Q: What are the target and the starting design, and how do they fit together?

A: The target is a bacterial HIT domain-containing protein, and the binder is a 92-residue minibinder.

Target: MKDCLFCKIVNKEIPSNFLYENENVVAFLDIQPNNPGHTLIVPKEHSRNIFDIKESTLRELIVGVKKMAKAVKGGVEADGINIAMNNEPAAGQLVFHAHIHIIPRFSDDGYKHWPHKLYKEGEASIVAEKIKAQL

Starting design: SEELEKQILALRLSNILLPFQPVGNVPVLAARLVETSTPEELSRAVEVISLAAGGDIEAARRRLAAADLSPEAREYVREIVDDLAEFHRENQ

A model of the two together, with the target as the first chain:
């Protein structure tokens, strides 16, 4: 895409701290990390997010995530790794080229988890059937 | 280009707000802010929101009052700051 930030990074038109590249994906450091080693991995083929990414590309992307998560965890000696993909603005997507965050976590890093909700009796089964109907 | 500058700033904003995704209406407001702002306005907004995300709410409000923003962008930033302020109060 002509005016896509990540397409330009993939094509080396914009410099980045590249970590890994193969035929299908590129991984590089995030310029404003949540923790040291915060990495982005993106498909070379442009897609908006998980809803339009080609299935063959998605397979290569998730394998790349596994590889990068291990390397990032070891490299910065993290205690854990979050894998996050934001899909659409309501879930926090602000750059519309599919990308997965690999975020190192440390026991004392102070980040908090999302709040939880509970189902009422029978409600979970109804939700499950509605989801199955979309498959 | 101007679109590229906005995308860089949008990525920074996305990273600042990543820990706050379930807070208030923050993701939707951030998307509206990016859509409606020039790169210069978005840069100023990111500075304000960064302060609020770090818990410096009074500094964020003071910076917002002084910032050169359109009324629309100012309102989105104010709402984000308010949501973040509520979050920090609840998690003291």
């Amino acid at each position: 895409m002509k005016d896509c930030l990540f397409c330009k990074i993939v094509n080396k038109e914009i410099p980045s701290n590249f970590l890994y590249e193969n035929e299908n994906v590129v991984a590089f450091l995030d310029i404003q990390p949540n923790n040291p080693g915060h990495t982005l991995i993106v498909p070379k083929e442009h897609s908006r997010n998980i809803f339009d990414i080609k299935e063959s590309t998605l397979r290569e992307l998730i394998v790349g995530v596994k590889k990068m998560a291990k390397a990032v965890k070891g490299g910065v000696e993290a205690d854990g790794i979050n894998i996050a993909m934001n899909n659409e603005p309501a879930a926090g997507q602000l750059v519309f080229h599919a990308h997965i965050h690999i975020i190192p976590r440390f026991s004392d890093d102070g980040y908090k988890h999302w709040p939880h909700k509970l189902y009422k009796e029978g409600e979970a089964s109804i939700v499950a059937e509605k989801i199955k109907a979309q498959l | 280009s101007e679109e590229l500058e906005k995308q860089i700033l949008a990525l920074r904003l996305s990273n600042i707000l990543l820990p706050f995704q379930p807070v208030g209406n923050v993701p939707v407001l951030a998307a509206r802010l990016v859509e409606t702002s020039t790169p210069e306005e978005l840069s100023r907004a990111v500075e304000v929101i960064s302060l609020a995300a770090g818990g410096d709410i009074e500094a964020a409000r003071r910076r917002l009052a002084a910032a050169d923003l359109s009324p629309e962008a100012r309102e989105y930033v104010r709402e984000i700051v308010d949501d973040l302020a509520e979050f920090h109060r609840e998690n003291q």

All structures and effects on binding here are computed, not measured. The binder's first helix runs past target L5, Q32 and L94. The following loop reaches target Y111, W114 and P115, and the second helix rests against target P89, A90 and L94.

Q: The first step is S14T+P19V. Binder S14 lies against target L94, and P19 against target Y111. How does the variant bind compared with the start?

A: More weakly, by prediction. V19 keeps its contact, but T14 only grazes its surroundings, and the first helix loses contacts with target I14, Q32 and V95. The branched threonine may shift the helix. The start remains the current lead.

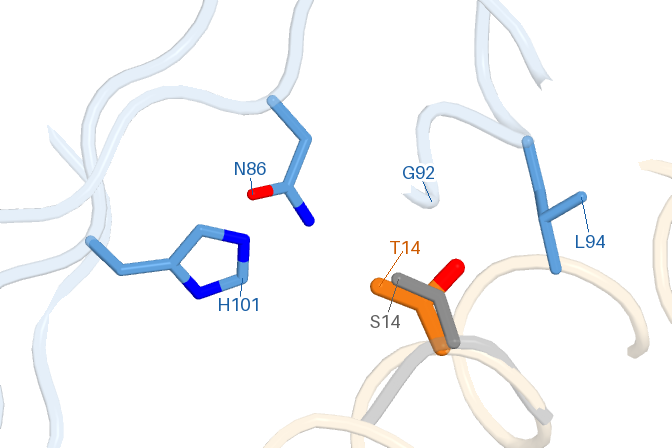
S14T beside target N86, G92, L94 and H101, with the old side chain gray, the new one orange and target residues blue. Only one of the repeated predictions is pictured each time, with dashes for its possible hydrogen bonds; the description keeps to bonds found in a majority of the models.

Q: In L13K+A31K, L13 touches target L94 and A31 touches target P89. Would you expect a destabilised complex?

A: Yes, probably severely, and no reliable pose emerges. Both swaps bring charge to nonpolar contacts, where shedding water is likely costly.

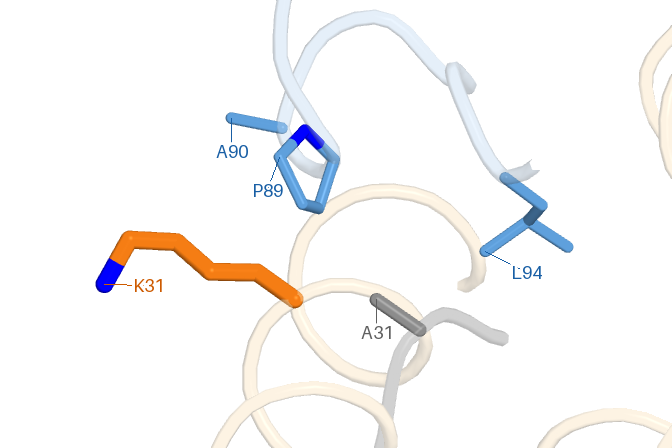
A31K with target P89, A90 and L94.

Q: L13K+V28A changes the same leucine and a valine resting on target A90. Is this a weaker or stronger partner?

A: Much weaker, it appears, with its placement uncertain. The lysine may again be unwelcome, though alanine also offers less surface for packing.

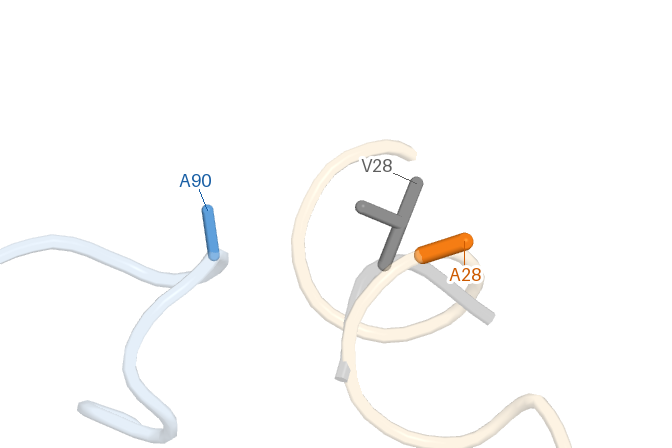
V28A with target A90.

Q: In L4M+R12D+F87L, L4 contacts target L5, K8 and I14, R12 hydrogen-bonds to target Q32, and F87 brushes target K112. Does binding go down?

A: Yes, predicted binding falls. There is no dependable pose to explain why, although D12 could put a negative charge near target D30.

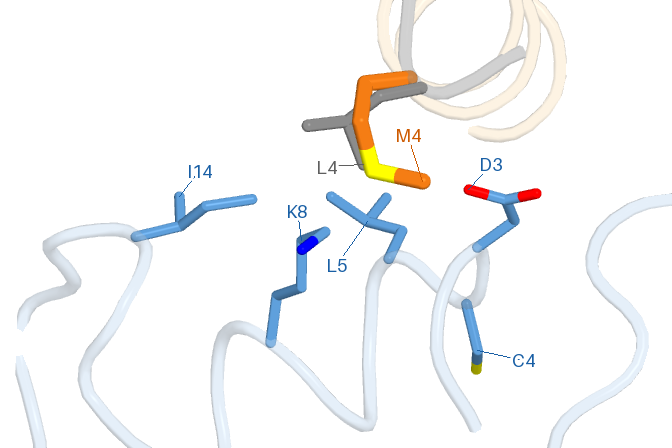
L4M with target D3, C4, L5, K8 and I14.

Q: Take Q7L+I8M+P27I. Q7 hydrogen-bonds to the backbone of target D3 and L5, I8 touches target L5, and P27 sits on target A90. How does binding compare?

A: It is predicted to be far weaker, and the binder's position is unresolved. Leucine cannot make glutamine's side-chain hydrogen bonds, a plausible cost, though the other swaps may contribute.

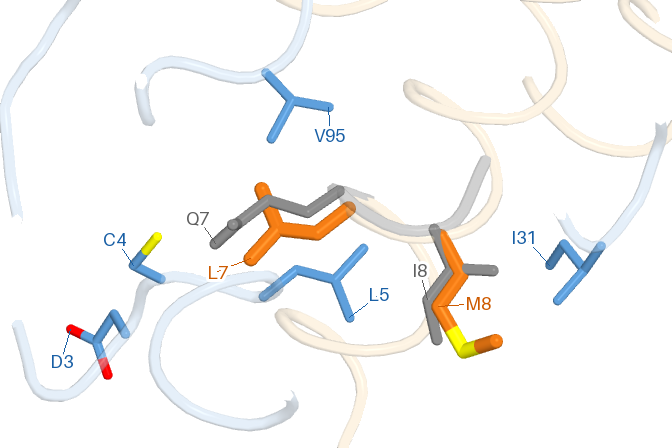
Q7L+I8M with target D3, C4, L5, I31 and V95.

Q: In R12V+S14E+N15P, R12 bonds to target Q32, S14 touches target L94, and N15 bonds to target D30 and the Q32 backbone. Is the complex destabilised?

A: No, it is likely stabilised, and this becomes the current lead. E14 hydrogen-bonds to the backbone of target L94 and V95 and to target H99 and H101. V12 lies against target I31 and Q32, while P15 meets target Q32 and makes a backbone hydrogen bond to target N34. Binder Q21 also gains a bond to the target A91 backbone.

Glutamate reaches farther than serine, and its carboxylate suits a cluster of backbone NH groups and histidines. That plausibly outweighs the bonds given up, but the three swaps share the credit.

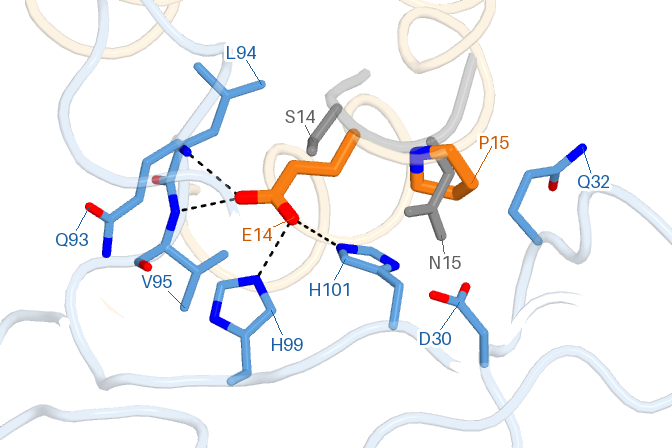
S14E+N15P with target D30, Q32, L94, V95, H99 and H101.

Q: For P22Y+A31H, P22 rests on target W114 and P115, and A31 on target P89. Weaker or stronger?

A: Stronger, it appears, so both swaps join the current lead. Y22 keeps the same partners and H31 adds target F96, though binder N91 loses touch with target K112. Aromatic rings may cover these ring-rich patches more fully.

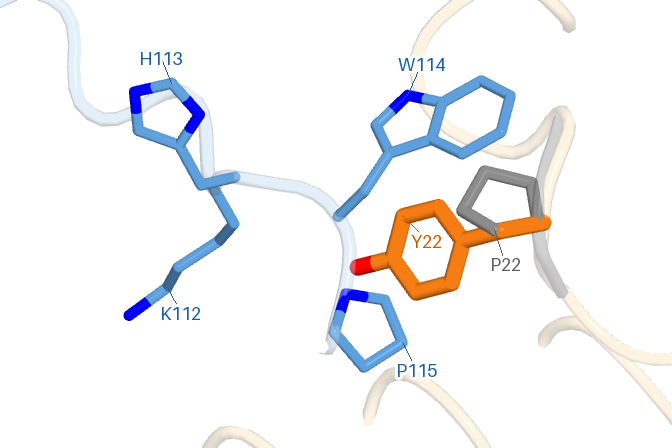
P22Y with target K112, H113, W114 and P115.

Q: Q7I+A10W replaces the glutamine bonded to the target backbone and an alanine against target L94. Does binding drop?

A: Yes, the predicted drop is large, with no trustworthy pose. Isoleucine cannot supply those bonds, and tryptophan may be too bulky where alanine fits.

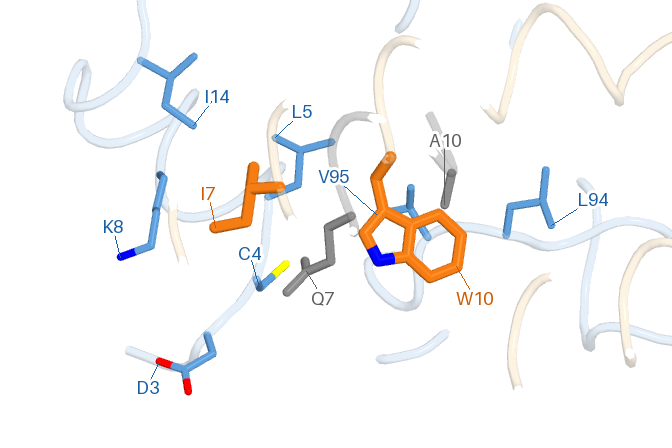
Q7I+A10W with target D3, C4, L5, L94 and V95.

Q: Q7N+L13K changes that glutamine and the leucine on target L94. How does it compare with the current lead?

A: Modelled binding is much weaker, and the pose is uncertain. Asparagine keeps the amide but may fall short of the target backbone. Since L13K also appears in earlier setbacks, the cause stays open.

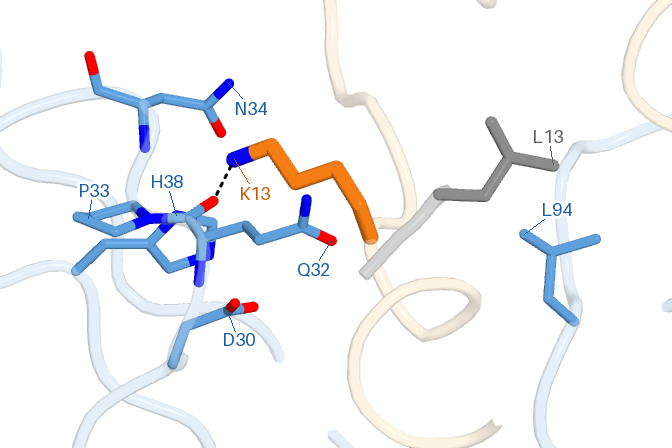
L13K with target D30, Q32, N34, H38 and L94.

Q: In Q7D+P15Y, Q7 bonds to the target D3 and L5 backbone, and P15 meets target Q32 and N34. Would this destabilise the complex?

A: Yes, it is likely much less stable. D7 touches target L5 without the hydrogen bonds, and Y15 contacts target H38 instead of proline's partners. Binder Q21 loses its bonds to target N86 and A91, and binder E3 comes near the like-charged target D3. The large ring may be displacing the helix.

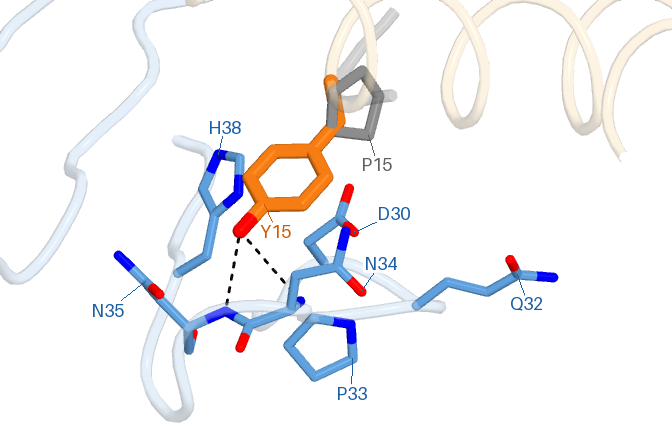
P15Y with target D30, Q32, N34 and H38.

Q: In L11M+I16V, L11 sits against target L5, F6 and V95, and I16 against target Q32. Does that make a weaker or stronger partner?

A: A stronger one, by prediction, and it becomes the current lead. M11 keeps target L5 and F6 and trades target V95 for I31, while V16 stays on target Q32. Flexible, unbranched methionine may fit this hydrophobic pocket better, though the smaller valine could also help.

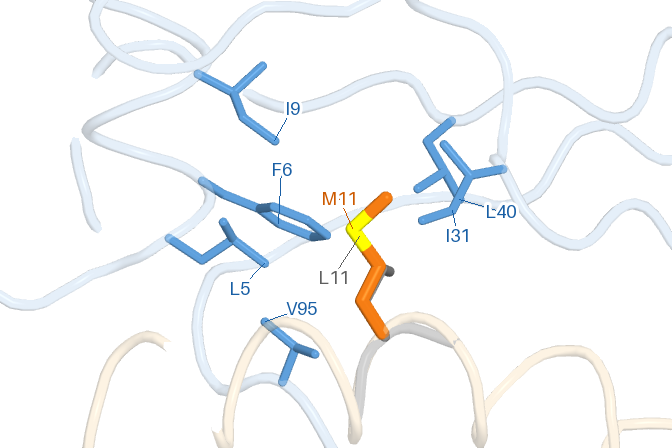
L11M with target L5, F6, I9, I31, L40 and V95.

Q: With A10F+P27L, the old residues touch target L94 and A90, respectively. Does binding go down?

A: Yes, sharply in the prediction. F10 still touches target L94, but L27 moves to target A91 and G92. Binder A30 loses target L94, and binder H31 loses target F96, suggesting that the added bulk pushes the second helix out of place.

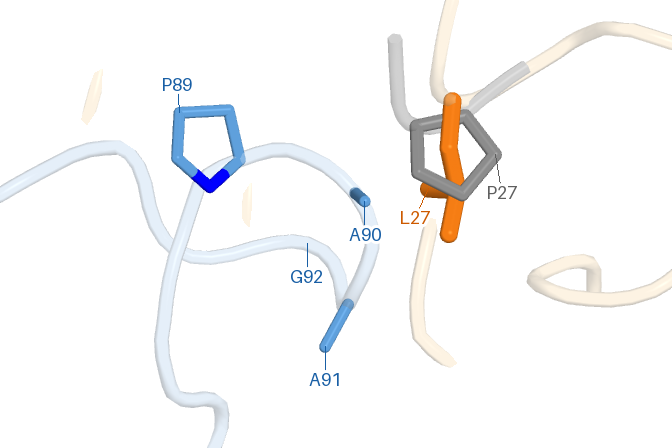
P27L with target P89, A90, A91 and G92.

Q: E14S+Y22P restores two starting residues. E14 bonds to the target backbone and histidines, and Y22 covers target W114 and P115. How does the variant bind?

A: Far more weakly, the prediction says. P22 keeps both partners, whereas S14 merely skims target G92, L94 and H101. Serine seems too short to sustain the hydrogen-bond network.

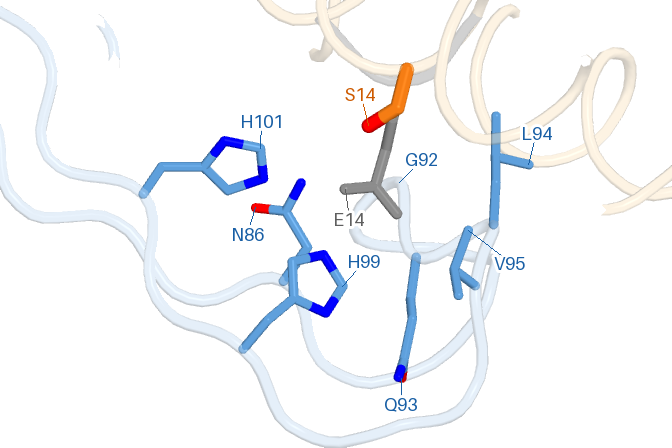
E14S with target G92, L94, V95, H99 and H101.

Q: In L4Q+Y22F, L4 lies against target L5, K8 and I14, and Y22 against target W114 and P115. Do you expect destabilisation?

A: Yes, probably a great deal. Q4 gains a hydrogen bond to target K8 but loses target L5, while F22 keeps tyrosine's partners. An exposed bond may be poor compensation for hydrophobic packing, though the missing tyrosine hydroxyl could matter too.

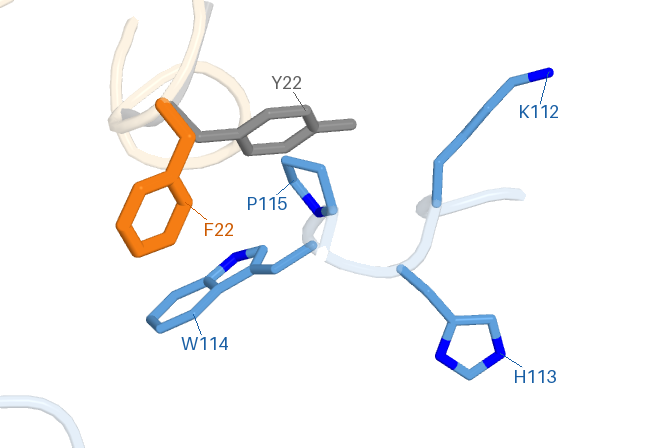
Y22F with target K112, H113, W114 and P115.

Q: S1E+E14K changes a serine that hardly reaches target D3 and the glutamate bonded to target L94, V95, H99 and H101. Weaker or stronger?

A: Apparently far weaker, with no settled pose. Lysine cannot accept hydrogen bonds as glutamate does, so it probably suits this site poorly. E1 might also repel target D3.

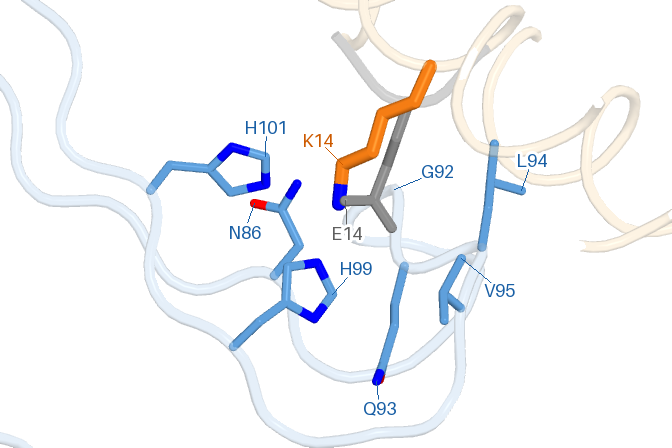
E14K with target L94, V95, H99 and H101.

Q: In Q7I+V12A, Q7 holds the target D3 and L5 backbone, and V12 contacts target I31 and Q32. Does binding fall?

A: Yes, computed binding falls steeply, and the arrangement is unreliable. The swaps remove hydrogen-bonding groups and nonpolar surface together, and either loss could be responsible.

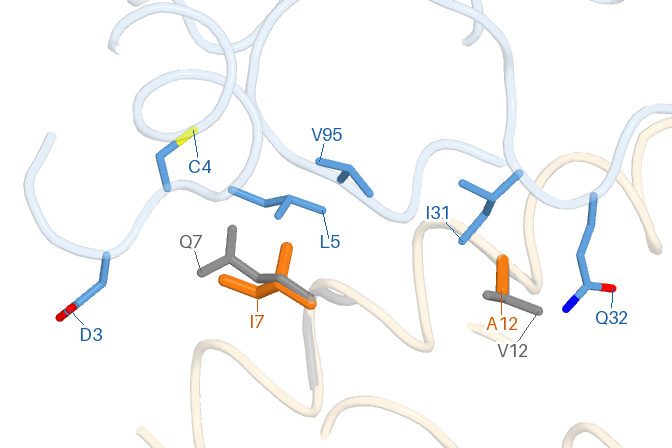
Q7I+V12A with target D3, C4, L5, I31, Q32 and V95.

Q: For I8N+L13A+P19E, the old residues rest on target L5, L94 and Y111, respectively. How does binding compare?

A: It is expected to be much weaker. E19 still meets target Y111, but N8 and A13 scarcely reach their partners. The first helix gains some contacts and loses others, probably reseating as two hydrophobic supports disappear.

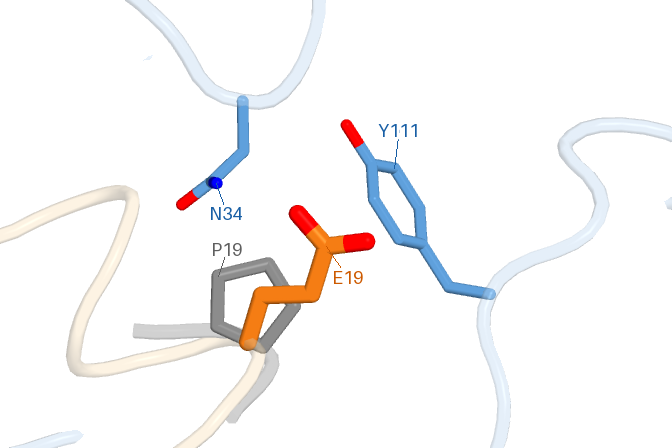
P19E with target N34 and Y111.

Q: In E14S+P15S+G24A, E14 bonds to the target backbone and histidines, P15 meets target D30, Q32 and N34, and G24 has no lasting contact. Is the complex destabilised?

A: Yes, likely by a wide margin. S15 gains a hydrogen bond to target D30 and A24 stays clear, but S14 keeps only its contact with target L94. The new bond apparently cannot replace the glutamate network.

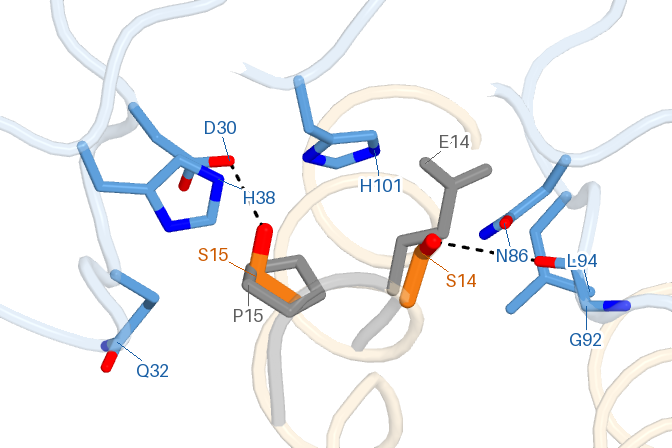
E14S+P15S with target D30, Q32, H38, L94 and H101.

Q: E14S+P19Q changes that same glutamate and the proline on target Y111. Is it a weaker or stronger partner?

A: Much weaker, it seems. Q19 keeps target Y111, but S14 makes only glancing contacts, and binder V12, P15 and V16 lose target I31, D30 and Q32, respectively. Every return to serine accompanies a large predicted loss, which points to E14 as an anchor without isolating it.

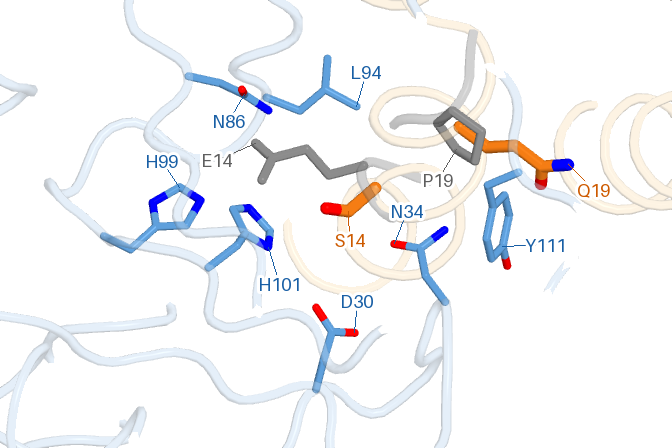
E14S+P19Q with target D30, N34, L94, H99, H101 and Y111.

Q: Which design comes out best overall?

A: The one carrying L11M+R12V+S14E+N15P+I16V+P22Y+A31H. It is predicted to bind far better than the start, and its modelled interface is confident.

Final design: SEELEKQILAMVLEPVLLPFQYVGNVPVLAHRLVETSTPEELSRAVEVISLAAGGDIEAARRRLAAADLSPEAREYVREIVDDLAEFHRENQ

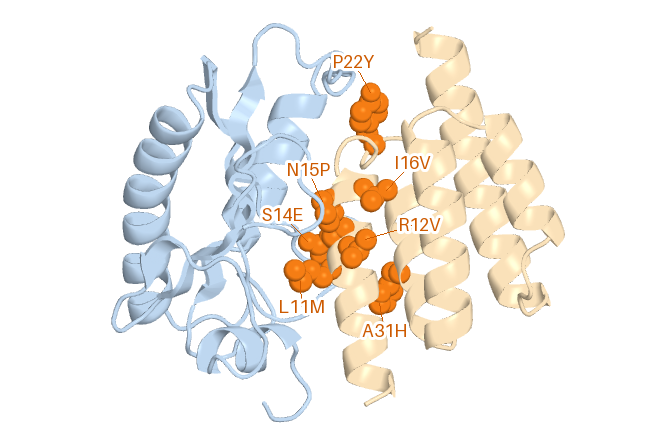
The final complex, with the target pale blue, the binder pale orange and side chains that differ from the start as orange spheres.

Q: What does this target want from a binder?

A: The predictions favor two polar anchors on the binder's first helix: glutamate at 14, reaching the target L94 and V95 backbone plus H99 and H101, and glutamine at 7, reaching the target D3 and L5 backbone. Around them they favor hydrophobic side chains, with L4, I8 and M11 against target L5, L13 against target L94, and compact V12, P15 and V16 along target Q32. Farther along the binder, Q21 bonds to target N86 and A91, Y22 covers target W114 and P115, and H31 meets target P89 and F96.

They disfavor shortening either anchor or removing its ability to hydrogen-bond, putting lysine at binder position 13 or 14, making 4 or 8 polar, and adding bulk at 10, 15 or 27. Because every step combines swaps, each single-position preference remains an inference.